Client: The target is Caspase recruitment domain-containing protein 18: MADQLLRKKRRIFIHSVGAGTINALLDCLLEDEVISQEDMNKVRDENDTVMDKARVLIDLVTGKGPKSCCKFIKHLCEEDPQLASKMGLH

The starting minibinder is: DDEPLEEIEEFIREFSKSLENSEDAIFTVLLEIKNDERPVNVLILAWKKEDKLFFIVMLADGDDNNILDVFSFKVPVDKIEEALDIILKILENQ

Predicted complex (target, then binder):
Amino acid sequence: MADQLLRKKRRIFIHSVGAGTINALLDCLLEDEVISQEDMNKVRDENDTVMDKARVLIDLVTGKGPKSCCKFIKHLCEEDPQLASKMGLH
Amino acid sequence: DDEPLEEIEEFIREFSKSLENSEDAIFTVLLEIKNDERPVNVLILAWKKEDKLFFIVMLADGDDNNILDVFSFKVPVDKIEEALDIILKILENQ
Repeated sequence: MADQLLRKKRRIFIHSVGAGTINALLDCLLEDEVISQEDMNKVRDENDTVMDKARVLIDLVTGKGPKSCCKFIKHLCEEDPQLASKMGLH
Repeated sequence: DDEPLEEIEEFIREFSKSLENSEDAIFTVLLEIKNDERPVNVLILAWKKEDKLFFIVMLADGDDNNILDVFSFKVPVDKIEEALDIILKILENQ
């Protein structure tokens, strides 16, 4: 269910998120073990634009399953309440 | 509607107990309610940040899993029983 919600809100996230929020989310998700260091390097180093980093990040989390998506939603609400509100999460 | 009440009461009790253990984790429950028209899946997310408790209630169609609605609210940590009432009102309107 949480993964379905992220799929529905994917476009808003990609087009609205800033670099600061992406970096904060990466740190939080690594600490929570939602993503690996390899995942973080892929998002951070293998993508040139903020939007491309956002695409890879949300797709990666969505593919890890509903529990990972719940953790992503929590971190997003805490780190960027304005974006979370725009996505209908807050 | 007695079944949702008992499940939500148990969720609130378990969440409250987890706060005593000082876990910085998200607490979740997935339950189903049925009305005359369709089953509805309900996912409740809860976590603590500082002196507040945050809740997200997601509703999805039980047959095709399409998201029907999303509700969010927060309560002070010492007012956790108010979260039960808010969740029940959300589900009553379904």

Consultant: Every structure and outcome here is a computed prediction, with nothing measured in a lab.

Client: The first round is S72P, on the binder's fourth strand, where the serine rests against target H90. Does this swap tend to improve or spoil predicted binding?

Consultant: It tends to improve it, by a wide margin. P72 keeps target H90 and adds L89, while binder I56 gains target L89 and binder I67 gains target Q4. The rigid, nonpolar ring probably seats well against this target loop. This design becomes the template, the best so far, on which further swaps are made.

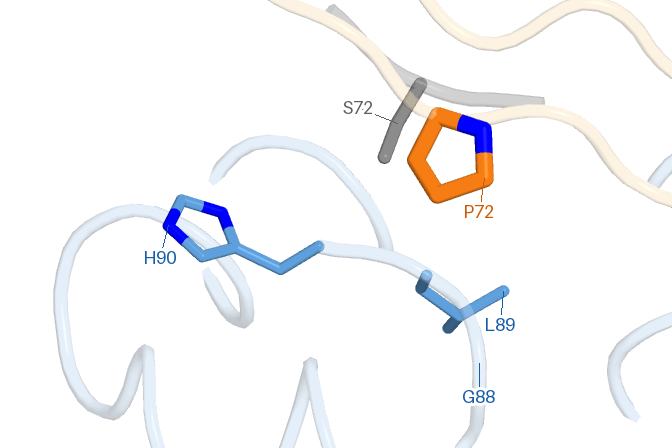
S72P with target G88, L89 and H90, the old side chain in gray, the new in orange and target residues in blue. Here and below, any dashes link polar atoms that lie close in one sampled model; the text follows the consensus of the predictions, so the two can differ.

Client: Evaluate V70L with P72M: better binder, worse binder, or equivalent? On strand four, V70 touches target L5, and P72 touches target L89 and H90.

Consultant: A far worse binder, as predicted. L70 keeps target L5 and adds G88, but M72 trades its partners for target A84. Binder F54 and I56 also lose target H90 and L89, respectively. Letting go of that loop may be the cost, though the pair leaves each swap's share unclear.

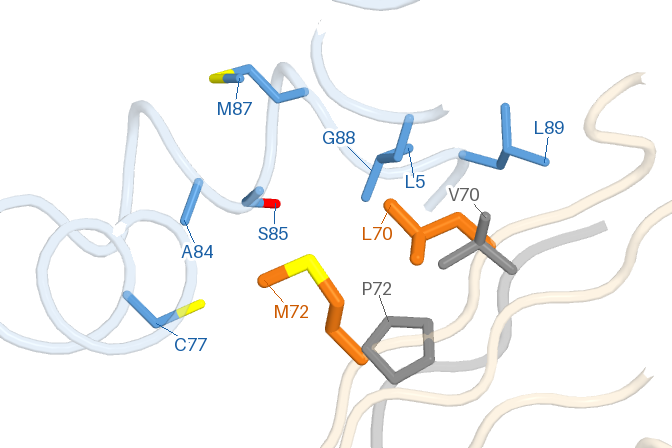
P72M and V70L with target L5, C77, A84, S85, M87, G88 and L89.

Client: What is your verdict on the loop swaps D24N and D64W: a help, a hindrance, or neither? D24 forms a salt bridge with target K74, while D64 has no lasting contact.

Consultant: A large predicted hindrance. N24 makes a hydrogen bond in place of the bridge. W64 lies against target M1 and Q4, with a backbone hydrogen bond to Q4, and target M1 exchanges binder A60 for M58. The bulky ring may shift the binder's seating; new contacts need not mean a better fit.

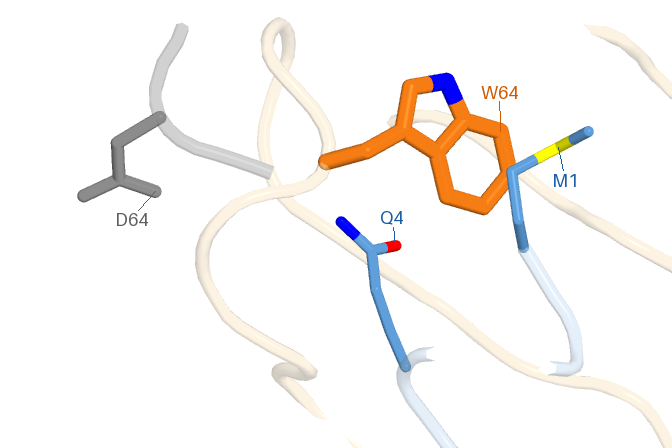
D64W with target M1 and Q4, the old binder laid onto the new pose.

Client: Would A60V with P72A count as affinity-maturing? A60, on strand three, meets target M1, and P72 meets target L89 and H90.

Consultant: No, predicted affinity erodes sharply. The complex has no reliable arrangement, so there are no new contacts to read. Valine might crowd target M1, or the proline ring might be missed, or both.

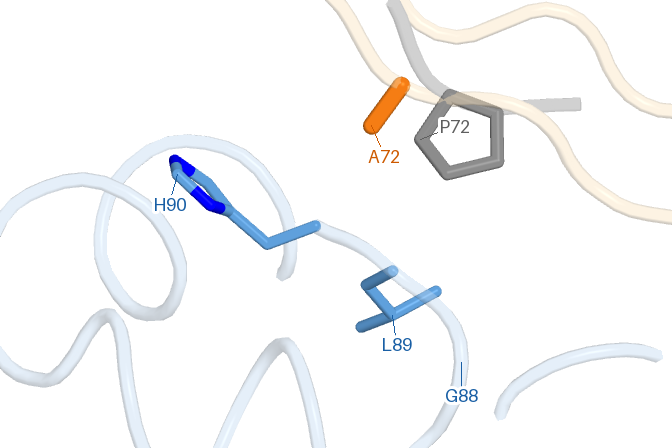
P72A with target G88, L89 and H90.

Client: Does I12L favor binding or disfavor it? I12 is in the binder's first helix, with no regular target partner.

Consultant: Neither, the prediction suggests. Leucine finds no partner either, and exchanging similar hydrophobic side chains outside the interface probably disturbs little. The template still carries only S72P.

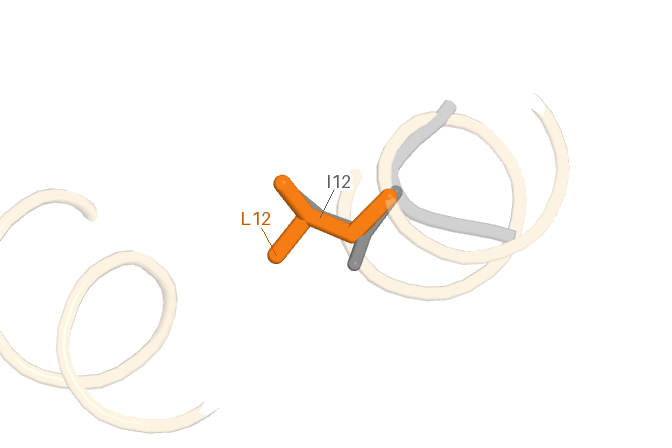
I12L, with no target residue near enough to draw.

Client: Rank I56F against the template: which is expected to bind more strongly? I56, on strand three, leans on target L89.

Consultant: The template, by far, in the prediction. The variant cannot be placed on the target with confidence. I infer that a space suited to isoleucine cannot take a larger, flat aromatic ring.

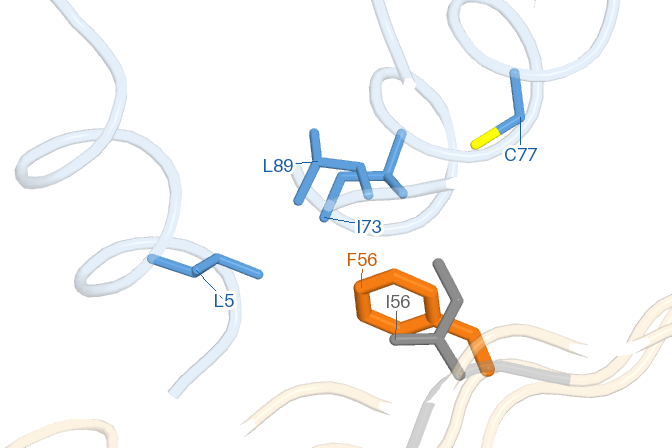
I56F with target L5, I73, C77 and L89.

Client: Binder loop residue N65 touches target Q4. Does N65G tend to improve or spoil binding?

Consultant: It seems to do neither, as modelled. Glycine only grazes target Q4, so the asparagine's contact probably contributes little.

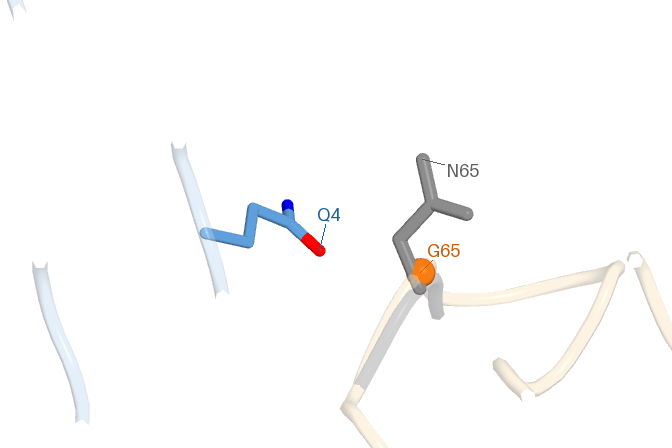
N65G with target Q4.

Client: E37 sits in a binder loop without a lasting target contact. Is E37K better, worse, or equivalent?

Consultant: Equivalent, by prediction. The lysine also stays clear of the target, which is likely why reversing the charge goes unnoticed.

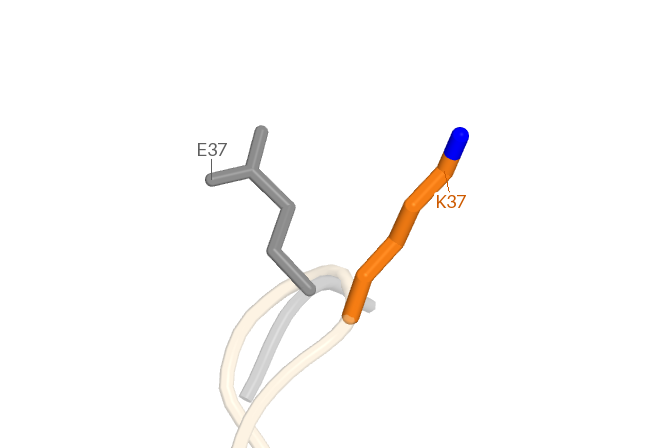
E37K, with no target residue within drawing range.

Client: Are D24F and P72D together a help, a hindrance, or neither? D24 pairs with target K74, and P72 rests on target L89 and H90.

Consultant: A severe predicted hindrance, with no trustworthy placement of the binder. Phenylalanine cannot make a salt bridge, and aspartate would bring a charge beside the target's hydrophobic L89. Either could be responsible.

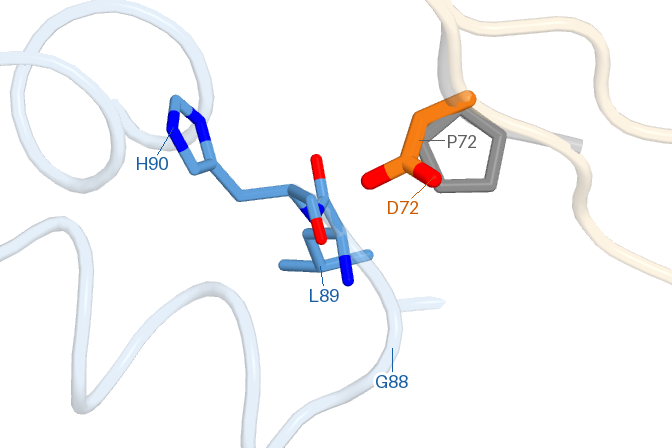
P72D with target G88, L89 and H90, the variant laid onto the earlier design's pose.

Client: Would D64R mature affinity? That binder loop aspartate has no stable contact with the target.

Consultant: No, it erodes the expected affinity. Arginine makes no stable contact either, so the contacts do not explain this. An effect on loop shape or longer-range electrostatics is possible.

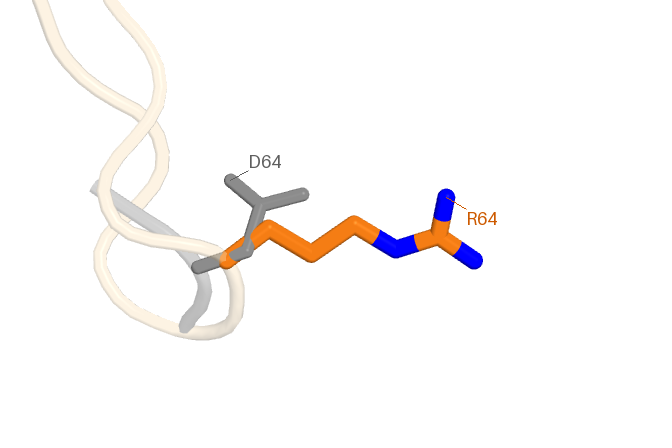
D64R, with no target residue close enough to show.

Client: Does V70L alone favor or disfavor binding? The valine sits against target L5.

Consultant: It disfavors it, in the prediction. L70 still touches target L5, but binder I67 loses target Q4 and binder M58 gains target M1. The longer side chain may nudge the target's helix. The drop is smaller than with P72M included, suggesting that the methionine adds harm of its own.

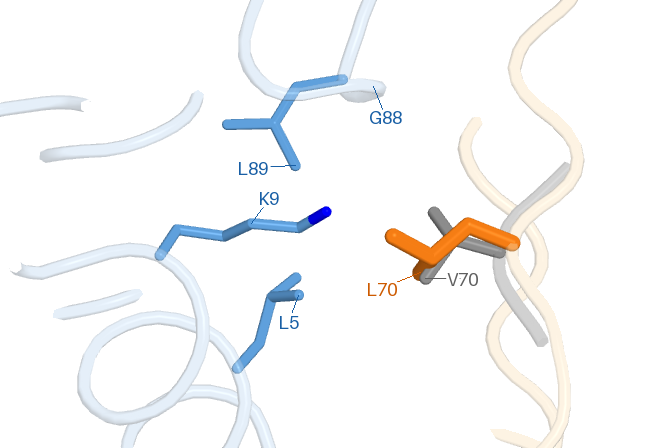
V70L with target L5, K9, G88 and L89.

Client: Rank L43V with A60R against the template. L43, on strand two, and A60, on strand three, both contact target M1.

Consultant: The template is predicted to bind much more strongly. V43 keeps target M1, but R60 leaves it for a hydrogen bond to target Q4, and binder D24 loses its bridge to target K74. Fitting in a long, charged side chain may displace the binder, although L43V could contribute.

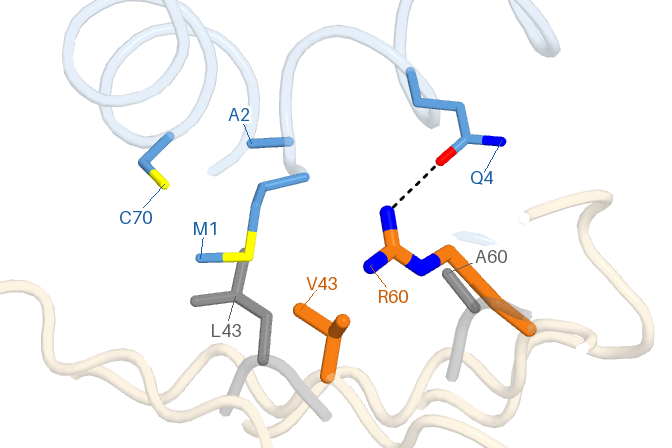
L43V and A60R with target M1, A2, Q4 and C70.

Client: The binder's own K74, on strand four, has no consistent target partner. Does K74I tend to improve or spoil binding?

Consultant: It seems to do neither, as computed. Isoleucine just brushes target H90, probably too lightly to matter.

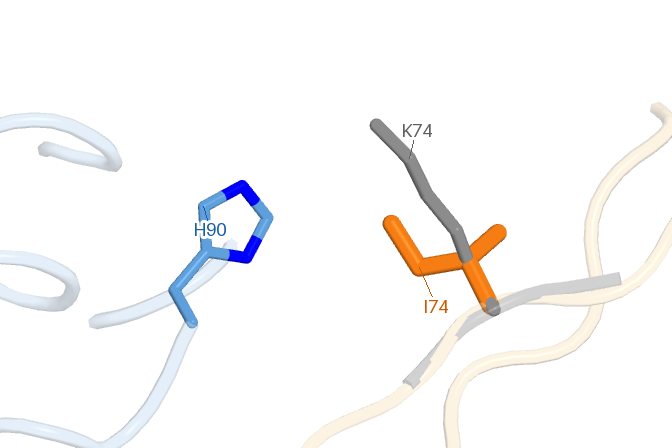
Binder K74I with target H90.

Client: Evaluate N66D, at a binder loop position that does not engage the target: better, worse, or equivalent?

Consultant: Equivalent in predicted binding. The aspartate stays unengaged too, so its added charge apparently has little to act on.

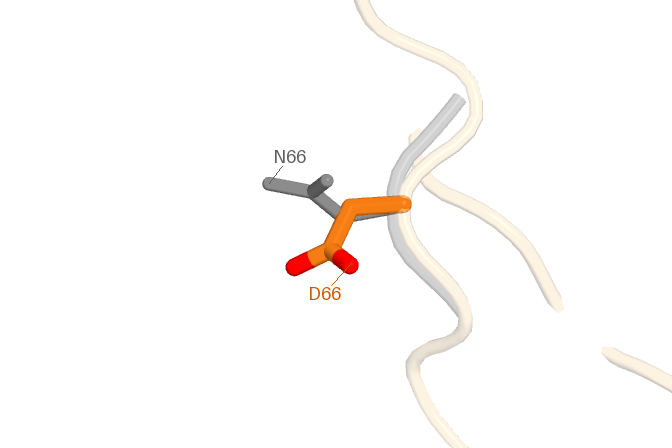
N66D, with no target residue near enough to appear.

Client: What is your verdict on K49Y? The lysine, on strand two, lies against target E78.

Consultant: Neither help nor hindrance, really, in the prediction. Tyrosine lies against the same glutamate. The lysine has no modelled salt bridge to lose, which may be why a neutral side chain can stand in.

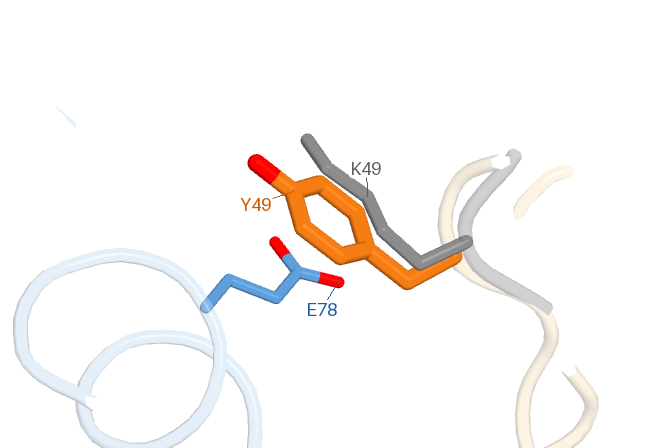
K49Y with target E78.

Client: Would D24N with N65G be affinity-maturing? D24 bridges to target K74, and N65 touches target Q4.

Consultant: No, predicted affinity stays flat. Both new residues only skim those partners, so the salt bridge looks dispensable. This points to D64W as the likelier cause of the drop when it accompanies D24N. The template is still the start plus S72P.

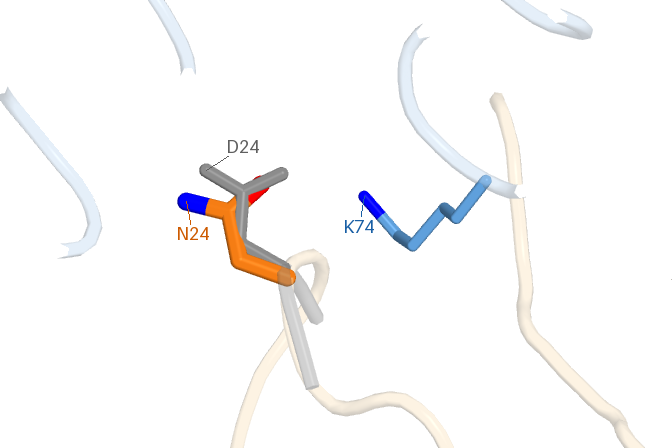
D24N with target K74.

Client: Do K49R and M58I together favor or disfavor binding? K49 touches target E78, and M58, on strand three, touches target A2 and L5.

Consultant: They favor it, the prediction says. R49 keeps its contact with target E78 and adds a salt bridge, while I58 meets target M1 and L5. Arginine's reach may suit the glutamate, and branched isoleucine may fit the hydrophobic patch, but neither swap can be credited alone. Both join S72P in the new template.

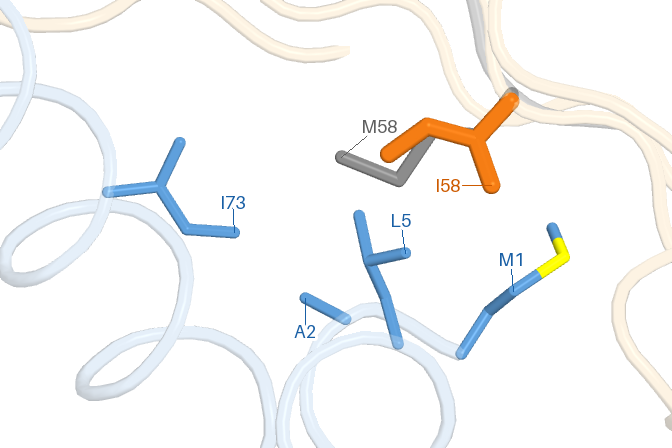
M58I with target M1, A2, L5 and I73.

Client: Rank F54V against this template. F54, on strand three, rests on target H90.

Consultant: They look equivalent in predicted strength. V54 has no lasting contact and binder I56 loses target L89, while binder W47 gains a hydrogen bond to target E78. These changes may offset each other, or the ring may matter little. The template keeps F54.

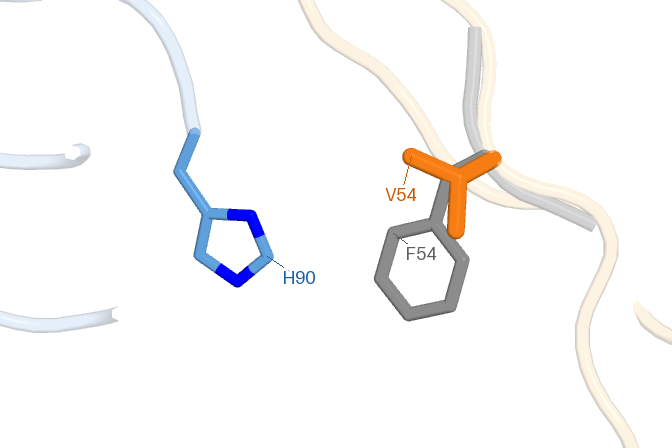
F54V with target H90.

Client: Does N65G with K74I tend to improve or spoil binding? Binder N65 now only grazes target Q4, and binder K74 has no regular partner.

Consultant: It seems to do neither, as modelled. G65 skims target Q4 and I74 skims target H90. As with each swap alone, these positions appear peripheral, and neither swap is kept.

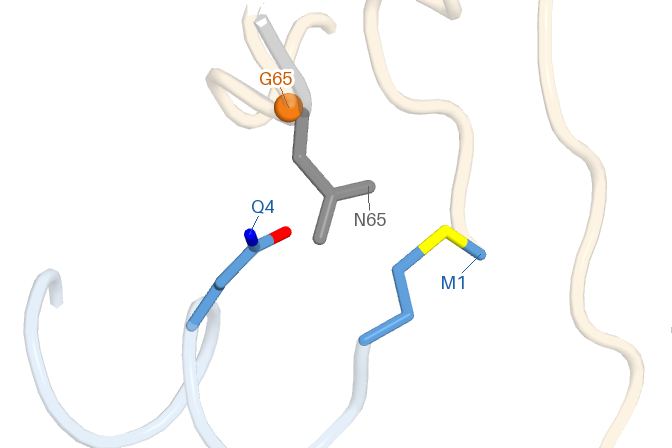
N65G with target M1 and Q4.

Client: Which design comes out best overall?

Consultant: The one carrying K49R, M58I and S72P, predicted to bind far better than the start, with a confidently modelled interface: DDEPLEEIEEFIREFSKSLENSEDAIFTVLLEIKNDERPVNVLILAWKREDKLFFIVILADGDDNNILDVFPFKVPVDKIEEALDIILKILENQ

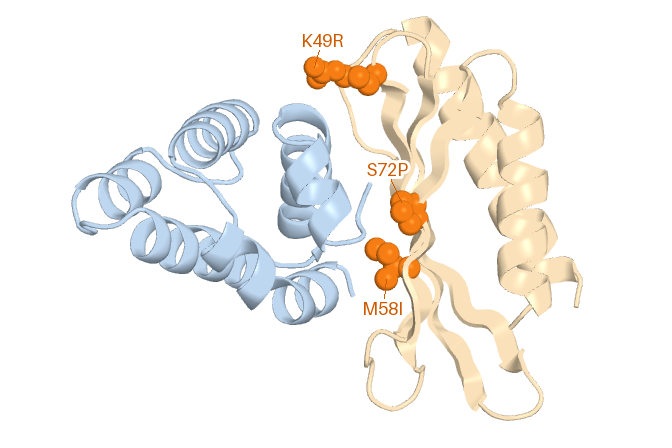
The whole final complex, with the target in pale blue, the binder in pale orange and side chains that differ from the start as orange spheres.

Client: What does this target want from a binder?

Consultant: The predictions favor a largely hydrophobic sheet that covers the target's helices and both ends of its chain. At the N-terminal end, binder N41, L43, I58 and A60 surround target M1, while binder I58, I67 and V70 cover target L5. I67 also makes a backbone hydrogen bond to target K8.

Along the target helix bearing C70, I73, K74 and C77 lie binder I26, L45 and W47, although no round tests them. Beside them, binder R49 pairs with target E78, and arginine is favored there in combination with I58. The bridge from binder D24 to target K74 seems optional.

At the C-terminal loop, the clearest preference is proline at binder position 72, against target L89 and H90, with isoleucine at 56 also supporting L89.

The predictions disfavor extra bulk on this face, as in I56F and V70L, and replacing binder D64 with arginine or, probably, tryptophan. Every variant that enlarges A60 or replaces P72 also fares badly, though always alongside another swap. Edits at binder positions 12, 37, 65, 66 and 74 change little. What the predictions favor is closely fitted nonpolar side chains in the middle of the interface, with a complementary charge near target E78.